# Reading a nanobody interface on a Bacillota Se/S carrier-like protein

The surface this nanobody covers includes one face of a helix, an isoleucine-rich stretch around the C-terminal strand, and the nearby N-terminal tail. It belongs to a putative Se/S carrier protein-like domain-containing protein from Bacillota.

Target sequence: MHIHMSIILVLSSVTYALKSQELLKKNNIYASLTRSPAVKAVKGCGYGLLIPASQEMRAIQILQNAGVNIIGIIS

Starting nanobody: QGQLVESGGGLVQPGGSLRLSCADAGSISSKYPMAWYRQAPGKERELVARITSDDSTSYADFVKGRFTISRDNAKSTLYLQMNSLKPEDTAMYYCARYDYSPDGLTIYWGQGTRVTVSA

In silico complex, binder last:
Amino acid sequence: MHIHMSIILVLSSVTYALKSQELLKKNNIYASLTRSPAVKAVKGCGYGLLIPASQEMRAIQILQNAGVNIIGIIS
Amino acid sequence: QGQLVESGGGLVQPGGSLRLSCADAGSISSKYPMAWYRQAPGKERELVARITSDDSTSYADFVKGRFTISRDNAKSTLYLQMNSLKPEDTAMYYCARYDYSPDGLTIYWGQGTRVTVSA
Repeated sequence: MHIHMSIILVLSSVTYALKSQELLKKNNIYASLTRSPAVKAVKGCGYGLLIPASQEMRAIQILQNAGVNIIGIIS
Repeated sequence: QGQLVESGGGLVQPGGSLRLSCADAGSISSKYPMAWYRQAPGKERELVARITSDDSTSYADFVKGRFTISRDNAKSTLYLQMNSLKPEDTAMYYCARYDYSPDGLTIYWGQGTRVTVSA
């Protein structure tokens, strides 16, 4: 049994990650940047946003409404 | 692409069990990550459990070992075994399939199955 308190949204670049982090902050979702081996496995130059798991769907909707492509989700 | 059809919901007493099923007529087996989400009245839809394309599983903290996600590739069916149910588990439960494309992530949703846990 594997339990997660947080998830990682994987984005294609640091530029998209910084844009996304700011958009989420404006909506009271506080994300940490990460480049763990799992993020690099999705895309070598990709960046992850670590967010509370309870805010996953809000975060996805905010980013997609802003035209940000999510290329992976790590739990 | 394809339709997701959930079943197995119903009314159950606290402490009881239910097994939810999600048939994926368009997707076969382990091609796609899939998940169960739930939405209680007045609340946002939230992740319950996720299974990756290579069958790794993960769970929301509130699950606390009570639920098990699994799938049967031969039947193209995703399952959620729900044990030790509590009134706060009352919600509409949705099956989801993740599709990653050059245009980004698309989540395909079923219509949901209702679970009611009455005190």

Numbering runs sequentially along each chain and follows no antibody scheme. All structures and binding effects here are predictions, so experiments might tell a different story.

At the start, binder Y37, I107 and W109 lie against M57 on the target helix, while binder Y37 and R50 engage the neighboring E56. CDR2 meets both ends of the target chain, and CDR3 runs along target I70 to I73. Each variant is built on and compared with the template, meaning the best design so far. Mutations always refer to the binder.

## CDR2 at the target's termini, CDR3 along its strand

Y59W/L105I has a strongly negative predicted effect. In the template, binder Y59 rests on target M1 and pairs its backbone with H2 and H4, while the backbone of binder L105 hydrogen-bonds to target Q64 and I70. The variant cannot be placed reliably on the target. A bulkier ring or a beta-branched side chain could disturb those pairings, but the two effects cannot be separated.

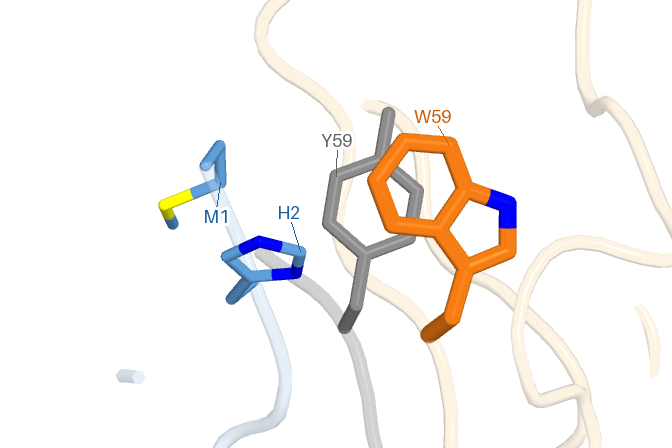
Y59W is shown with the old side chain in gray, the new one in orange, and target M1 and H2 in blue. Each close-up shows one of several predicted models, with close polar atoms joined by dashes; the discussion ignores those that don't recur across predictions.

With S58F/D103G, predicted affinity increases. Binder S58 lies against target H2 and H4, whereas the phenylalanine keeps H4 and reaches I7 and S75. Binder residue 103 only grazes target N69, before and after. New nonpolar packing against I7 is a plausible explanation, although removing a charge and loosening CDR3 could also contribute. Both mutations enter the template.

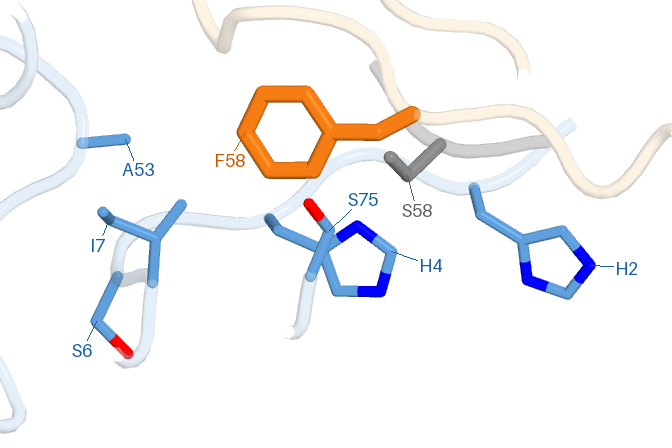
S58F is shown beside target H2, H4, S6, I7, A53 and S75.

F58A is expected to be a much weaker binder. It removes the ring that touches target H4, I7 and S75, and no dependable binding pose emerges. Because this is a single mutation, it shows that the template relies on that side chain, presumably to fill space a methyl group cannot.

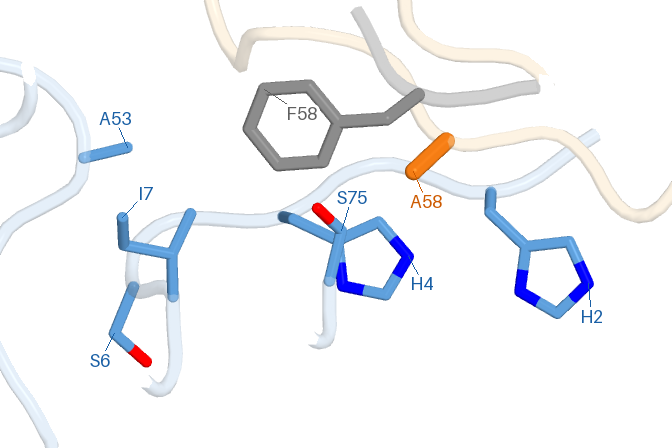
F58A is drawn with target H2, H4, S6, I7, A53 and S75.

For F58K/Y100F, predicted affinity decreases. The lysine retains target S75 but gives up H4 and I7. Binder F100 lies along target I71, G72 and I73, without the tyrosine's hydrogen bond to the I73 backbone. Elsewhere, binder Y98 gains a hydrogen bond to target E56, and binder D61 loses contact with target I3. Either the lost packing or the lost hydroxyl could be responsible, and the template stays as it is.

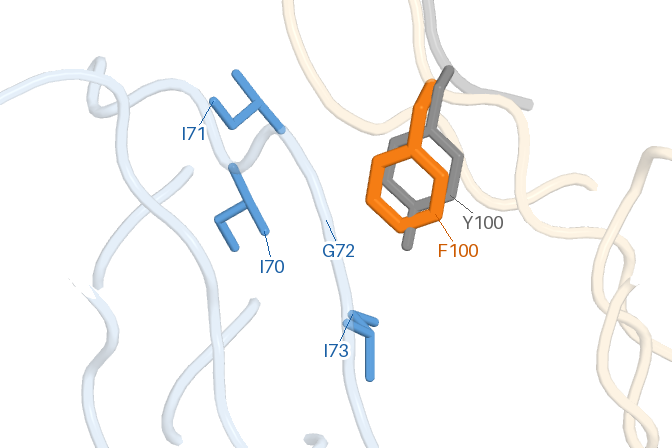
The Y100F mutation of F58K/Y100F is shown against target I70, I71, G72 and I73.

The predicted effect of D55G/Y100F is positive. Binder residue 55 has no lasting contact with the target in either form. F100 again gives up the hydrogen bond, but its packing now extends from target I70 through I73. Binder F58 trades target H4 for M5 and A53, and binder D61 again leaves target I3.

A plain aromatic ring seems well suited to this nonpolar stretch, though glycine may also help by letting CDR2 settle differently. Since Y100F occurs in both variants, F58K now looks like the likelier cause of the previous loss. D55G and Y100F are carried forward.

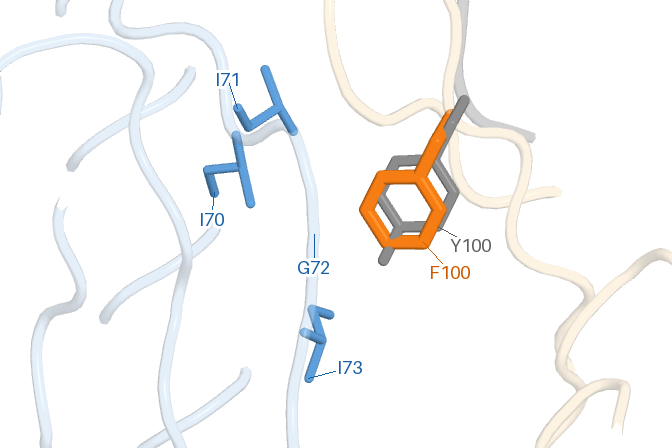
The Y100F mutation of D55G/Y100F is shown against target I70, I71, G72 and I73.

## The CDR3 side chain over target G72

F100I sharply decreases predicted affinity. The isoleucine still meets target I71 and G72 but no longer reaches I70 or I73. Glycine has no side chain, so G72 probably offers a flat patch of backbone that a ring covers better than a short, branched group.

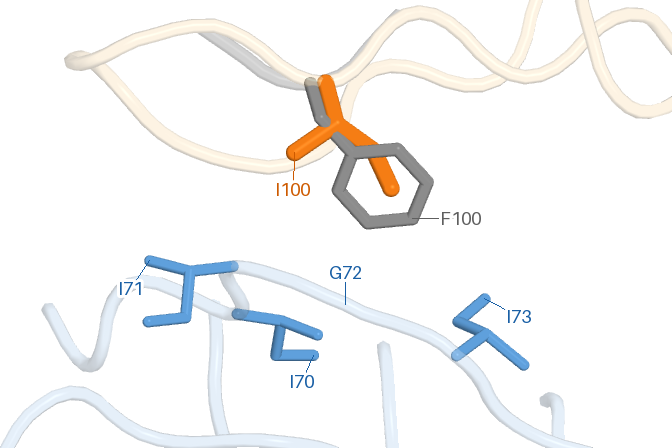
F100I is viewed with target I70, I71, G72 and I73.

F100L is expected to bind far more weakly than the template. Of the stretch that phenylalanine covers, leucine keeps only target G72, and binder Y37 also loses its packing against target E56. Together, the two aliphatic substitutions suggest that hydrophobicity is insufficient here without the appropriate shape. F100 stays.

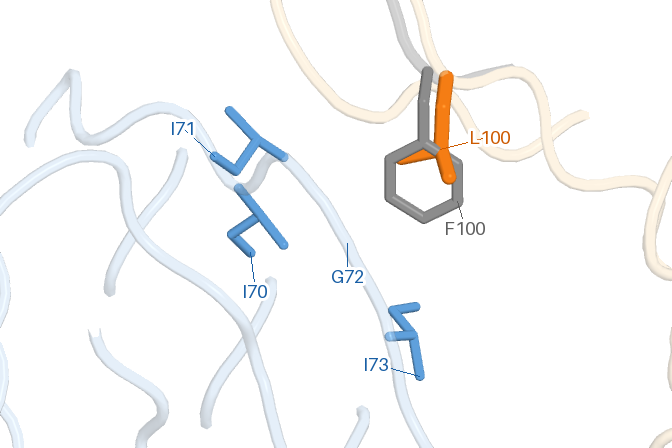
F100L is viewed with target I70, I71, G72 and I73.

## The CDR2 strand and the far side of CDR3

F58T/Y59E has a large negative predicted effect. The threonine holds on to target M5 and S75 but loses I7 and A53. Binder residue 59 only brushes target M5, whether it is tyrosine or glutamate. The visible change is the loss of nonpolar packing at 58, though a cost from the new charge cannot be excluded.

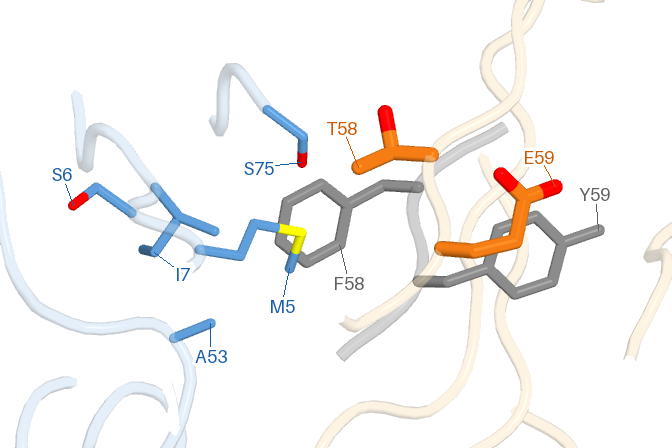
F58T and Y59E appear with target M5, S6, I7, A53 and S75.

Predicted affinity decreases steeply with F58Y/I107S. In the template, binder F58 sits among target M5, I7, A53 and S75, and binder I107 makes only glancing contact with target M57 and I60. The variant has no trustworthy pose to inspect. Burying a hydroxyl at 58 could be costly, as could placing a small polar residue beside the helix's nonpolar face.

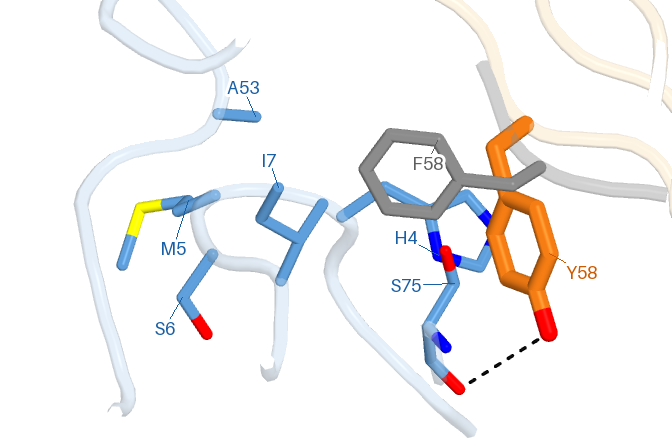
F58Y appears with target H4, M5, S6, I7, A53 and S75.

The F58S/G103T variant is expected to be a much weaker binder. Serine replaces the ring's packing with a hydrogen bond to target S75, while binder residue 103 remains at the fringe of target N69. Binder Y59 regains its backbone pairing with target H2 and H4, and binder D61 returns to target I3. These gains apparently fail to offset the loss of the ring, the loss of glycine's flexibility, or both.

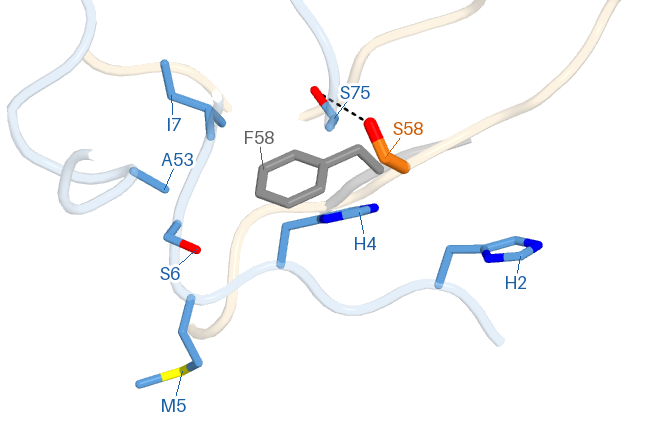
F58S appears with target H2, H4, M5, S6, I7, A53 and S75.

For T57K/I107D, the predicted effect is strongly negative. Binder T57 has no consistent partner on the target, and I107 lies at the edge of target M57 and I60. No reliable complex is predicted for the variant. A carboxylate near those nonpolar residues is a reasonable suspect, which would fit the result with I107S, but both variants carry a second mutation.

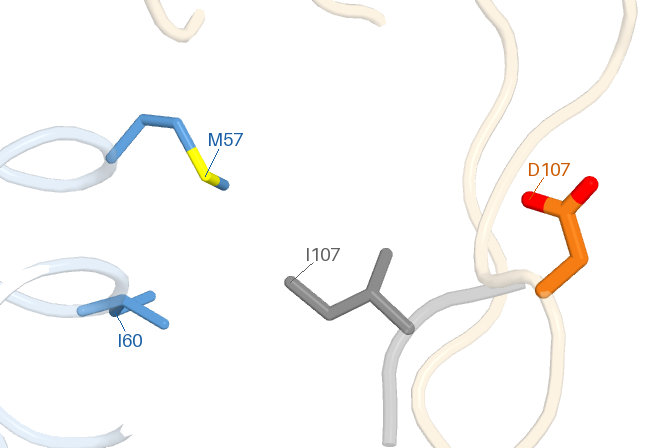
I107D is shown near target M57 and I60, with the variant superimposed on the template's pose.

Y59W/G103L brings a large decrease in predicted affinity. Where binder Y59 only skims target M5, the tryptophan lies against M1 and pairs its backbone with H2. Leucine at 103, like glycine, hardly reaches target N69. Meanwhile, binder F58 exchanges target M5 and A53 for H4, and binder Y37 stops packing against target E56. Gripping the tip of the tail may come at the expense of more useful contacts, or leucine may strain CDR3. The template is unchanged.

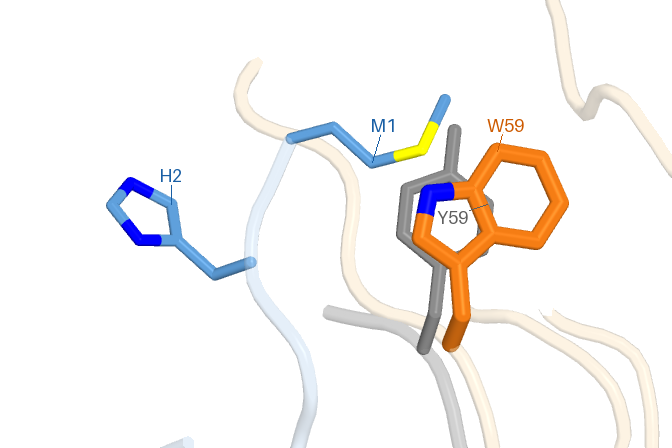
Y59W is drawn beside target M1 and H2.

## Around target E56 and the C-terminal strand

Y98L is expected to be a stronger binder. The tyrosine rests against target I73, which the leucine scarcely touches, and binder L105 also loses its packing against target I70. The contacts therefore do not explain the gain. Y98L joins the template.

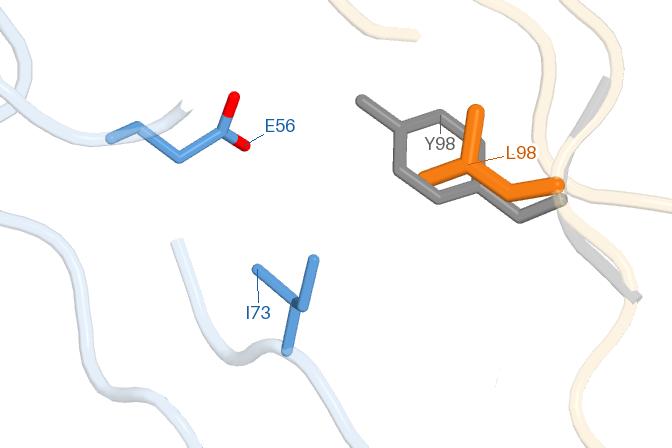
Y98L is drawn beside target E56 and I73.

With R50Y, predicted affinity decreases greatly. Binder R50 forms a salt bridge with target E56 and a hydrogen bond with S75, whereas the tyrosine variant finds no convincing pose. Tyrosine can donate a hydrogen bond, but it lacks the positive charge and flexible reach that probably suit arginine to this site.

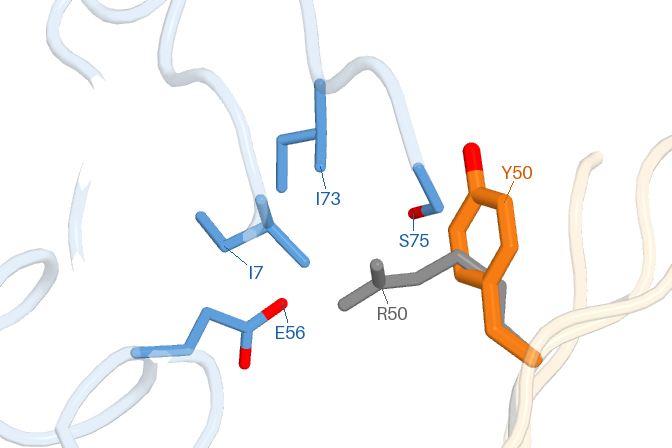
R50Y is shown with target I7, E56, I73 and S75, with the variant overlaid on the template's pose.

The predicted effect of F100W is strongly negative. Tryptophan keeps the packing against target I71, G72 and I73, but at I70 it replaces packing with a hydrogen bond to the backbone. At the same time, binder L105 loses its own backbone hydrogen bond to target I70. The larger ring may compete with or displace that pairing, which is a good reason to check what any new hydrogen bond replaces.

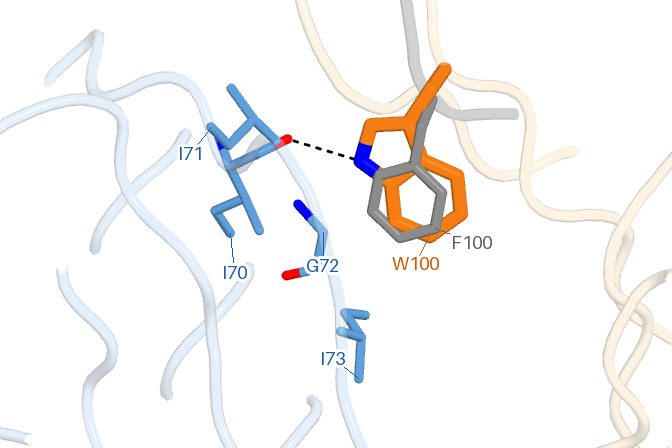
F100W is shown along target I70, I71, G72 and I73.

R50A/G104Q is expected to be a far weaker binder. Alanine removes the group that engages target E56 and S75, and glutamine replaces a glycine in light contact with target N69 and I70. The resulting pose is too uncertain to interpret. Given R50Y, losing the arginine is a likely cause, although crowding at 104 may add to it.

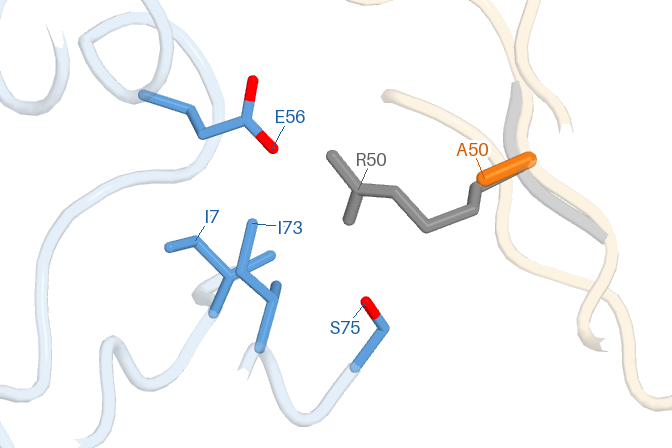
R50A is shown with target I7, E56, I73 and S75, with the variant placed on the template's pose.

## The interface as a whole

The best design in the series carries D55G/S58F/Y98L/Y100F/D103G. It is expected to be a much stronger binder than the starting nanobody, and its interface is predicted with confidence.

Final sequence: QGQLVESGGGLVQPGGSLRLSCADAGSISSKYPMAWYRQAPGKERELVARITSDGSTFYADFVKGRFTISRDNAKSTLYLQMNSLKPEDTAMYYCARLDFSPGGLTIYWGQGTRVTVSA

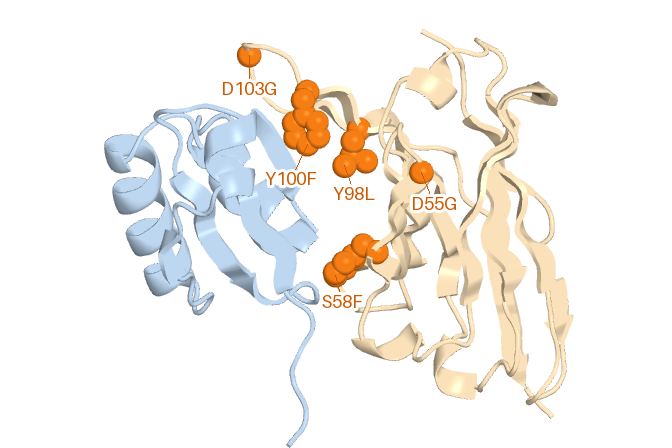
The whole final complex is shown with the target in pale blue, the binder in pale orange, and side chains that differ from the start as orange spheres.

The predictions favor a binder with two phenylalanines and an arginine at the heart of its interface. F58 fits among target M5, I7, A53 and S75, F100 covers target I70 through I73, and R50 links target E56 and S75. Each is supported by at least one single mutation that greatly lowers predicted affinity.

Around them, binder Y37, I107 and W109 cover target M57, with Y37 also hydrogen-bonding to target E56. Binder L105 touches target I60 and uses its backbone to bond with Q64 and I70, while binder D61 meets target H2 and M5. None of these positions is tested alone. Leucine is favored over tyrosine at 98 for reasons that remain unclear, and the glycines at 55 and 103 arrive with other mutations, so their own contributions are unknown.

The predictions argue against isoleucine, leucine or tryptophan at binder position 100, against shrinking the ring at 58, and against removing the positive charge at 50. With less certainty, because the evidence comes from paired mutations, they also disfavor polar or charged side chains at 58 and 107, and tryptophan or glutamate at 59.